User: The target is a DUF3850 domain-containing protein from Lactococcus: MKTHELKLEIKYFDDVKSGKKNFEIRKNDRDFQVGDILELKAYAGRESAAEESLDIDYVWTQHLYEEGYDVWENCEEELADIIKVKVTDIILPKAWWSILNKFGINNGPVMTKSGFMFSPKEVLTVLEDYFSTERLPNGCVILGIEVVK

The starting design is an 87-residue minibinder: GEEERIREIYEMIKSRLEKLIDSGDMIIFLDENGVIRINLSNLSKNLQIVKDVIDEVEDENGDVEIPLFFQEDGDSALIFILIDPKN

Modelled complex:
């Protein structure tokens, strides 16, 4: 069992924390295994820190309570909010290709042999939003994840 | 070719699940896209049997990966099995 530290964009943070988003799309340069722990650190660009720039830098962030709202604010790395998740499954590029082209994405949620239930449509939305593609980028996998308390 | 290999793997799976076909708990076929489709009844009893057969065939045929996906409907399921050649 390994623990991996990864950046998590704050637009996904609440959905991952609540369990609403139960997957991550990551380059498999870490040799991820089922049972590994991911420490997902909150990370955002300067716009998420209320600054606009053409030269956008990602920064560590944390939730702060302010006037009845949680807000995201820049912080030092060691103060960044973290979500710990366990890898429950790994979906390889060939399996994702087959879902897209043979099974289809509009047939509702599916469950893998390991019991990882996910929506192919939700995975496709993230791929299109973040990577501008319907297929997994070179070297990437879909990690099934579950929040650890 | 690849199409012939897919049919070969399908026949291995089908033959090992023949008791479920004979009991009426399973309908299995290979579709036009090379996907094995299974309608499975008595899911709580039979799902692990299907999973075990798929694992066995995958272990014996190192040239392929055989991912399985399913959608539950009460004590029944639609199962989709892919046969993916390794590179």
């Amino acid at each position: 069992m390994k623990t991996h530290e990864l950046k998590l964009e704050i637009k996904y943070f609440d959905d991952v924390k609540s369990g609403k988003k139960n997957f991550e799309i990551r380059k498999n340069d870490r040799d991820f295994q089922v049972g590994d722990i991911l420490e997902l650190k909150a990370y955002a660009g300067r716009e998420s820190a209320a600054e606009e720039s053409l030269d956008i830098d990602y920064v560590w962030t944390q939730h702060l309570y302010e006037e009845g709202y949680d807000v995201w604010e820049n912080c030092e790395e060691e103060l960044a909010d973290i979500i710990k998740v366990k890898v429950t499954d790994i979906i390889l590029p060939k399996a994702w290709w087959s879902i897209l082209n043979k099974f289809g994405i509009n047939n509702g949620p599916v469950m893998t042999k390991s019991g990882f239930m996910f929506s192919p449509k939700e995975v496709l939305t993230v791929l299109e939003d973040y990577f501008s593609t319907e297929r997994l980028p070179n070297g990437c996998v879909i990690l099934g994840i579950e929040v650890v308390k | 070719g690849e199409e012939e290999r897919i049919r070969e793997i399908y026949e291995m799976i089908k033959s090992r699940l023949e008791k479920l076909i004979d009991s009426g708990d399973m309908i299995i076929f290979l579709d036009e896209n090379g996907v094995i489709r299974i309608n499975l009844s008595n899911l709580s009893k039979n799902l692990q049997i299907v999973k075990d057969v798929i694992d066995e065939v995958e272990d014996e045929n190192g040239d392929v990966e055989i991912p399985l996906f399913f959608q539950e409907d009460g004590d029944s399921a639609l199962i989709f099995i892919l046969i993916d050649p390794k590179n």

Where do they meet?

Expert: The site includes a target helix bearing Lys94, Ile99, Lys102 and Phe103, and a strand from Val110 to Thr112, followed by Lys113. Binder strand 3 pairs with that stretch, while helix 2, strands 2 and 4, and nearby loops add side-chain contacts. Residues numbered 90 or above always belong to the target. All structures here are computer models, and effects on binding are predicted from them rather than measured.

User: What does D84N do?

Expert: It is predicted to be harmless, with no gain. In this binder loop, Asn84 still touches target Lys94 but loses the aspartate's hydrogen bond to Ser98, suggesting that bond matters little. The start remains the working design.

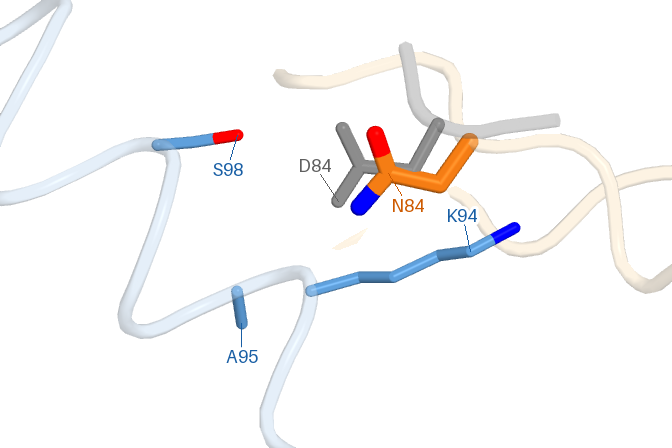
D84N near target Lys94 and Ser98, with the old side chain gray, the new one orange and target residues blue. Here and below, any dashes link polar atoms that lie close in one sampled model; a bond that most other predictions lack is treated as absent in the text.

User: And F70Y?

Expert: This candidate ranks far higher and becomes the working design. On strand 3, Tyr70 keeps the backbone hydrogen bond and packing with target Met111, but leaves Thr112. Elsewhere, binder Asp31 gains a salt bridge to Lys102, and Phe69 shifts from Phe118 to Ile91. That resettling may contribute, since the tyrosine's own contacts don't explain the gain.

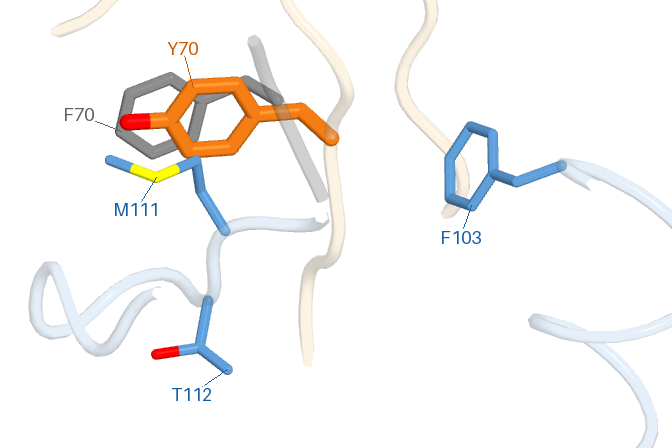
F70Y beside target Met111 and Thr112.

User: What about I54V?

Expert: It ranks lower. Either side chain on binder helix 2 only grazes target Lys113, so the cause may be indirect: the new contacts with Lys102 and Ile91 disappear.

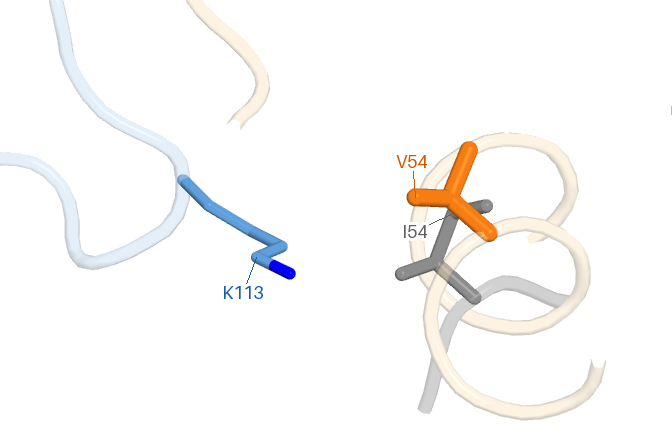
I54V near target Lys113.

User: How does E65K/Y70Q fare?

Expert: The pair is predicted to destabilize the complex greatly. Binder loop position 65 has no lasting target contact either way, and Gln70 retains the Met111 contacts. Binder Asp55 stops packing against Lys113, and Asp31 loses its salt bridge. Removing the aromatic ring may be costly, but neither edit is isolated.

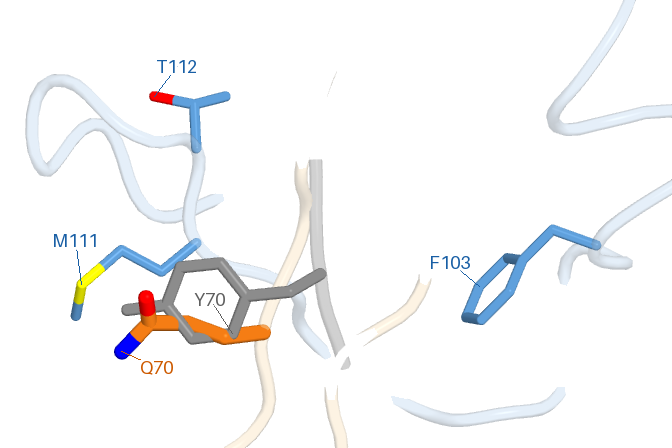
Y70Q beside target Met111 and Thr112.

User: What happens with Q71R?

Expert: It is predicted to be very harmful. On strand 3, Gln71 lies against target Phe103, Asn107 and Val110 and hydrogen-bonds to the backbone of Asn107 and Gly108. Arginine keeps all this and adds a bond to Pro109, so its contacts don't explain the drop.

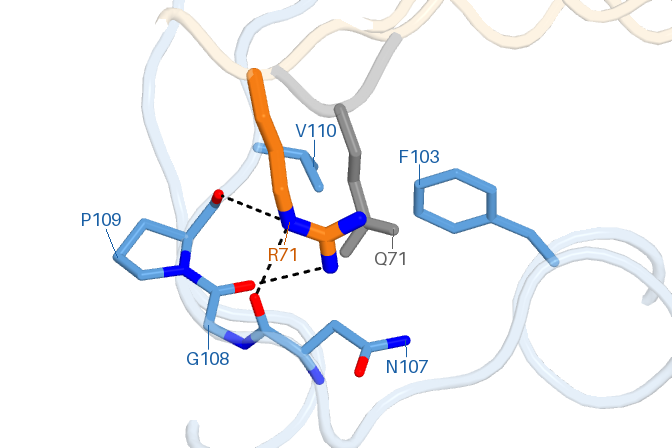
Q71R among target Phe103, Asn107, Gly108 and Pro109.

User: And R37K?

Expert: This one ranks lower. On strand 2, Arg37 sits near the similarly charged target Lys102, whereas lysine makes no consistent contact. Easing that repulsion might seem useful, but binder Phe80 also loses its packing with Ser98 and Ile99, which may outweigh it.

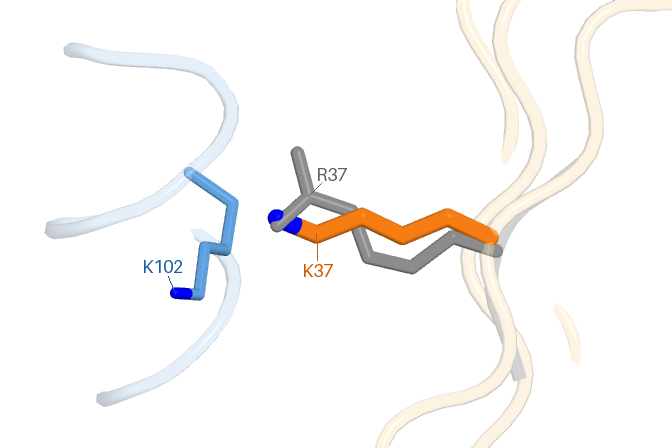
R37K near target Lys102.

User: What does K51R do?

Expert: It ranks far lower. Lys51, on binder helix 2, rests against target Lys113 and hydrogen-bonds to its backbone. With arginine, the binder cannot be placed reliably, suggesting that positive charge alone is not enough here.

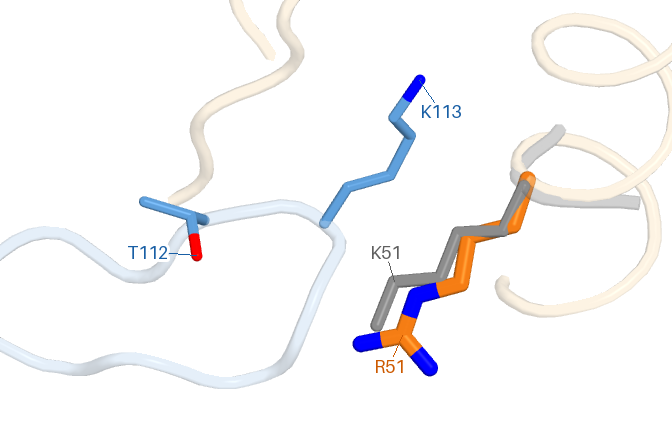
K51R beside target Thr112 and Lys113.

User: How about F80W?

Expert: The edit is predicted to destabilize the complex strongly. Phe80, on strand 4, covers Ser98, Ile99, Lys102 and Phe103 of the target helix. Tryptophan keeps only Phe103, perhaps because its larger ring fits poorly, and binder Asp84 loses a salt bridge to Lys94.

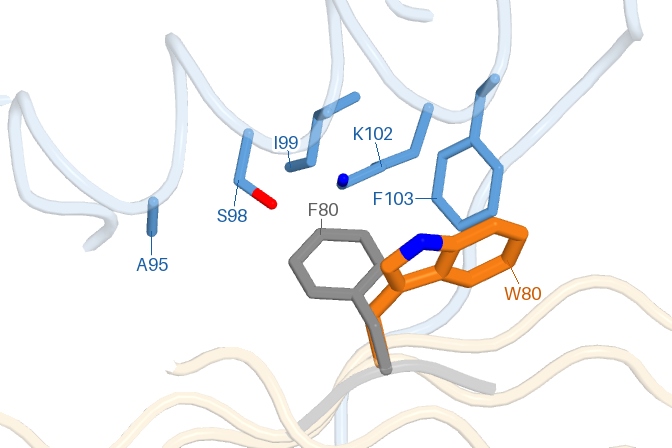
F80W facing target Ser98, Ile99, Lys102 and Phe103.

User: And F69I?

Expert: It is predicted to be harmful. From strand 3, Phe69 reaches target Ile91, Ala95, Ile99, Val110 and Thr112. Isoleucine picks up Phe103 but loses Ile91 and Ala95, so a shorter, branched side chain seems less able to span this largely hydrophobic patch.

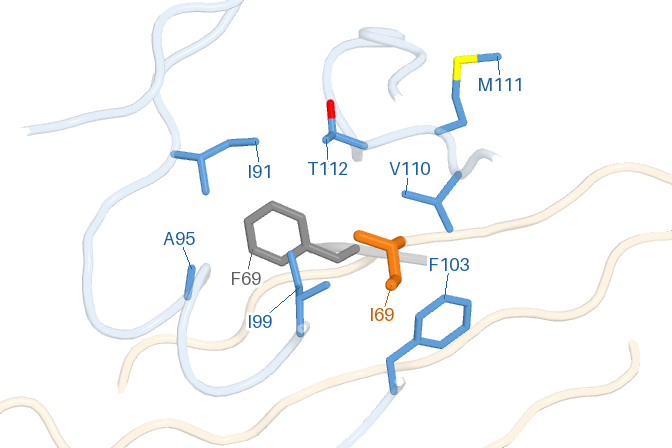
F69I among target Ile91, Ala95, Ile99 and Phe103.

User: What comes of R37E/D84Y?

Expert: Together they are predicted to stabilize the complex, and both join the working design. Binder Glu37 packs against target Lys102, replacing a like-charge encounter with a salt bridge. Tyr84 trades the aspartate's Lys94 salt bridge for packing with Leu92 and Lys94 and a hydrogen bond to the Ala95 backbone. Either edit could supply the gain.

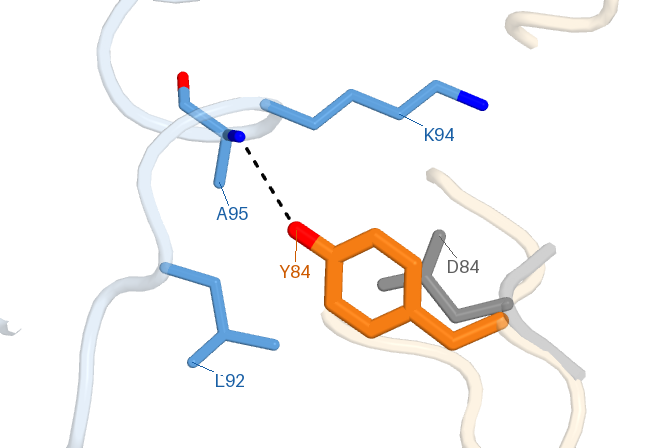
D84Y beside target Leu92, Lys94 and Ala95.

User: What about I54Q/F69R?

Expert: This candidate ranks far lower. Binder Ile54 lies against target Lys113 in the working design, and Phe69 fills the hydrophobic patch. The edited complex has no dependable model. Burying arginine's charge is a plausible problem, though Gln54 may contribute.

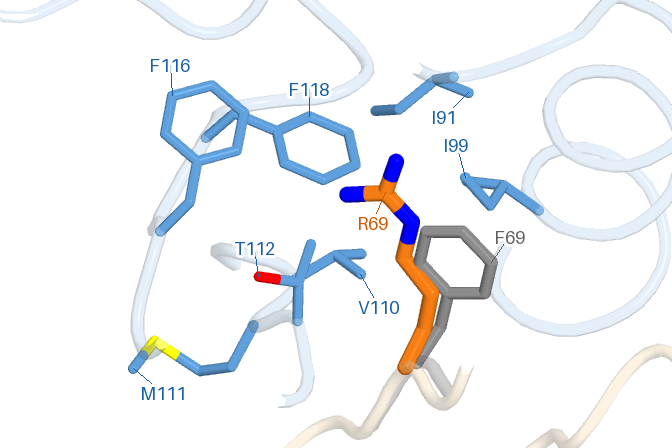
F69R overlaid on the earlier design's pose, near target Ile91, Ile99 and Val110.

User: And E37K/Q71F?

Expert: These are predicted to be very harmful together, and the binder's placement becomes uncertain. Chemically, Lys37 cannot keep the salt bridge to target Lys102, and the Phe71 ring cannot make glutamine's hydrogen bonds. Either loss could matter.

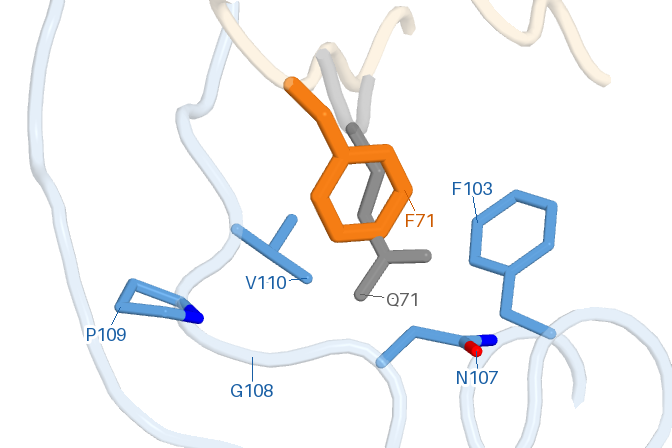
Q71F near target Phe103, Asn107 and Gly108.

User: How does D55S/Y84R compare?

Expert: It ranks lower. On helix 2, Ser55 hardly reaches target Lys113, giving up aspartate's packing and salt bridge. Binder Arg84 keeps Leu92 but loses Lys94 and Ala95. A new backbone hydrogen bond from binder Ile66 to Lys113 apparently fails to compensate.

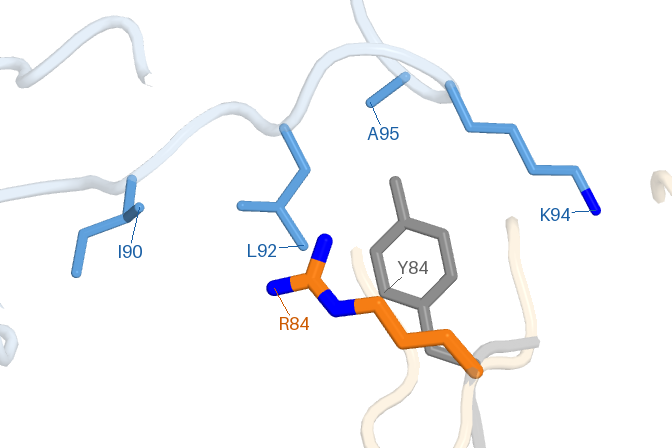
Y84R beside target Leu92, Lys94 and Ala95.

User: What does N33D change?

Expert: The rank is essentially unchanged, and the edit is not kept. Both residues in this binder loop merely brush target Lys94, and the added charge forms no salt bridge.

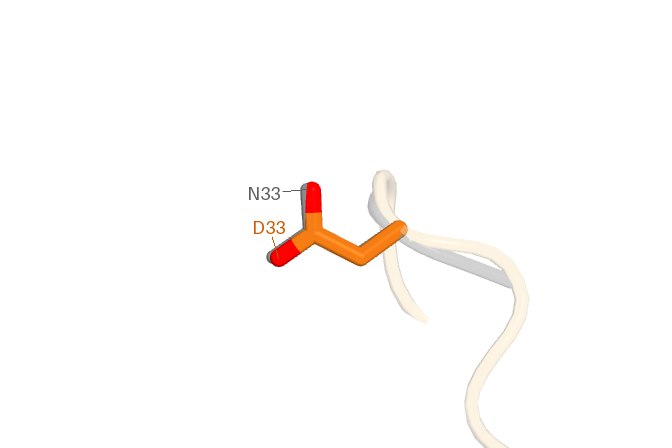
N33D, with no target residue close enough to draw.

User: And Q71F/Y84F?

Expert: The combination is predicted to destabilize the complex severely. Binder Phe71 still touches target Phe103 and Asn107, but loses Val110 and the hydrogen bonds to the loop backbone. Phe84 packs against Lys94 and Ala95 without tyrosine's hydrogen bond. Both edits remove polar groups, and this candidate cannot separate their effects.

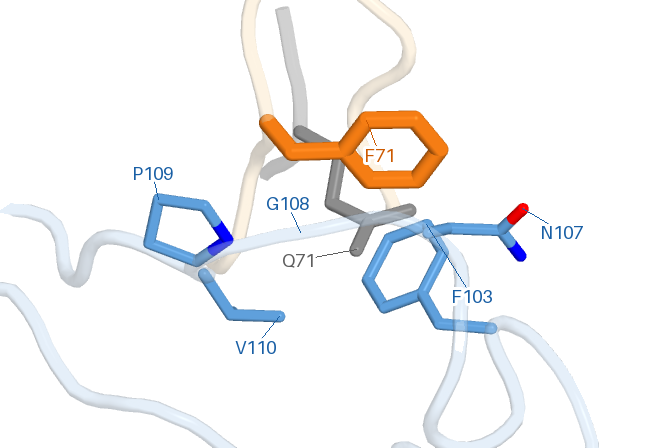
Q71F among target Phe103, Asn107 and Val110.

User: What happens with I66D/F69M?

Expert: The pair ranks far lower. In the working design, binder loop residue Ile66 only skims target Lys113, while Phe69 spans the hydrophobic patch. The edited binder has no reliable placement, so its contacts are unknown. Flexible methionine may be a poor substitute for the ring, or the new charge at 66 may unsettle the loop.

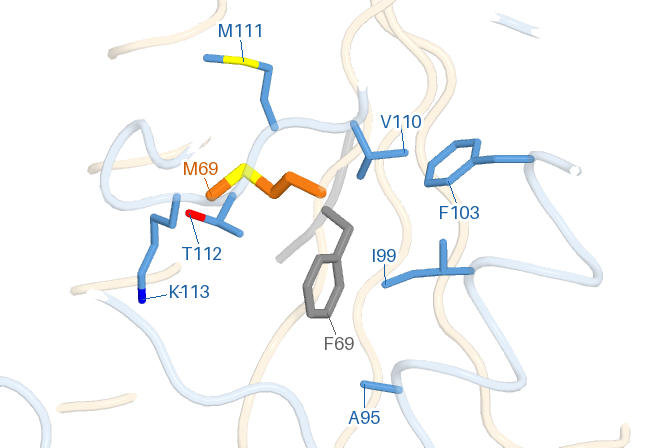
F69M overlaid on the earlier design's pose, near target Ala95, Ile99, Val110 and Thr112.

User: How about F80L?

Expert: It is predicted to be helpful and enters the working design. Leu80 keeps target Ser98, Lys102 and Phe103 while releasing Ile99, and binder Asn33 gains a backbone hydrogen bond to Lys94. Given the tryptophan result, a smaller hydrophobic side chain may sit more comfortably against this helix.

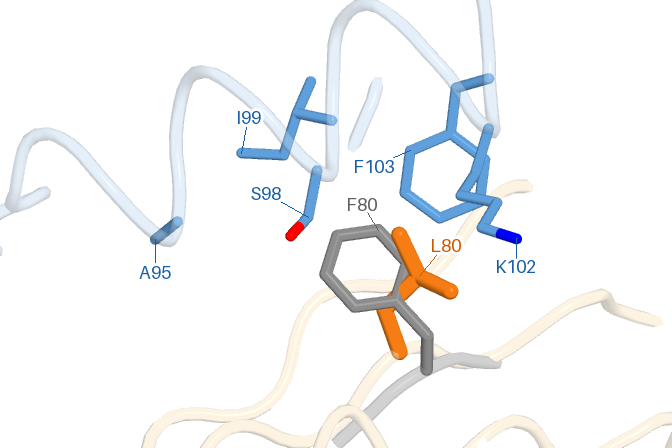
F80L facing target Ser98, Ile99, Lys102 and Phe103.

User: What about Y84F alone?

Expert: It is predicted to be harmless but no better, so Tyr84 stays. Phenylalanine loses the hydrogen bond to target Ala95, keeps Leu92, and adds packing with Lys94 and Ala95. The hydroxyl seems dispensable, which points to Q71F as the likelier problem in Q71F/Y84F.

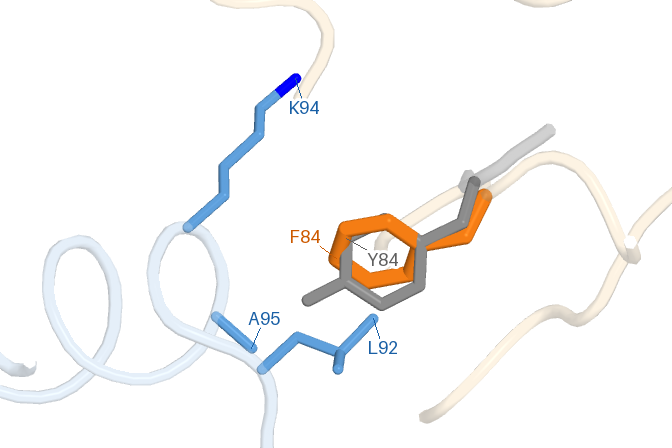
Y84F beside target Leu92, Lys94 and Ala95.

User: Which design ranks highest overall?

Expert: The one carrying R37E/F70Y/F80L/D84Y, which ranks far higher than the start and has a confidently predicted interface: GEEERIREIYEMIKSRLEKLIDSGDMIIFLDENGVIEINLSNLSKNLQIVKDVIDEVEDENGDVEIPLFYQEDGDSALILILIYPKN

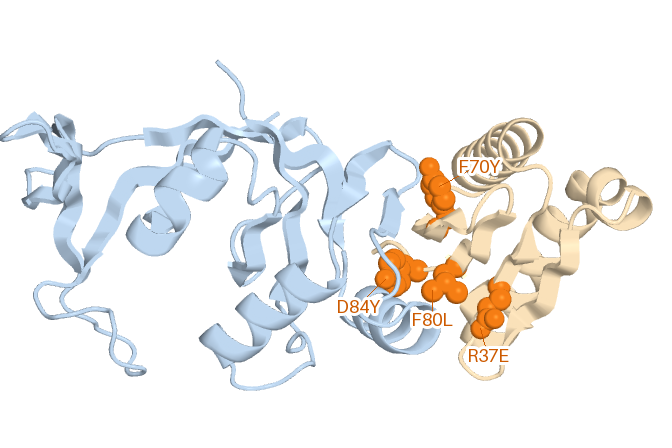
The whole final complex, with the target pale blue, the binder pale orange and side chains that differ from the start as orange spheres.

User: What does this target want from a binder?

Expert: The predictions favor a strand whose backbone pairs with target Met111 and Lys113 through binder positions 70 and 68. Along it, they prefer Phe69 spanning the hydrophobic patch, tyrosine at 70, and Gln71 bonding to the target's loop backbone. Around target Lys113, they favor keeping binder Lys51, Ile54 and probably Asp55.

Against the target helix, they favor a moderately sized hydrophobic residue, Leu80. An acid at 37 facing Lys102 and an aromatic ring at 84 are favored as a pair.

They argue against extra bulk at 80, isoleucine at 69, and arginine at 51 or 71. Arginine or methionine at 69 and phenylalanine at 71 also look best avoided, though that evidence comes from combined edits.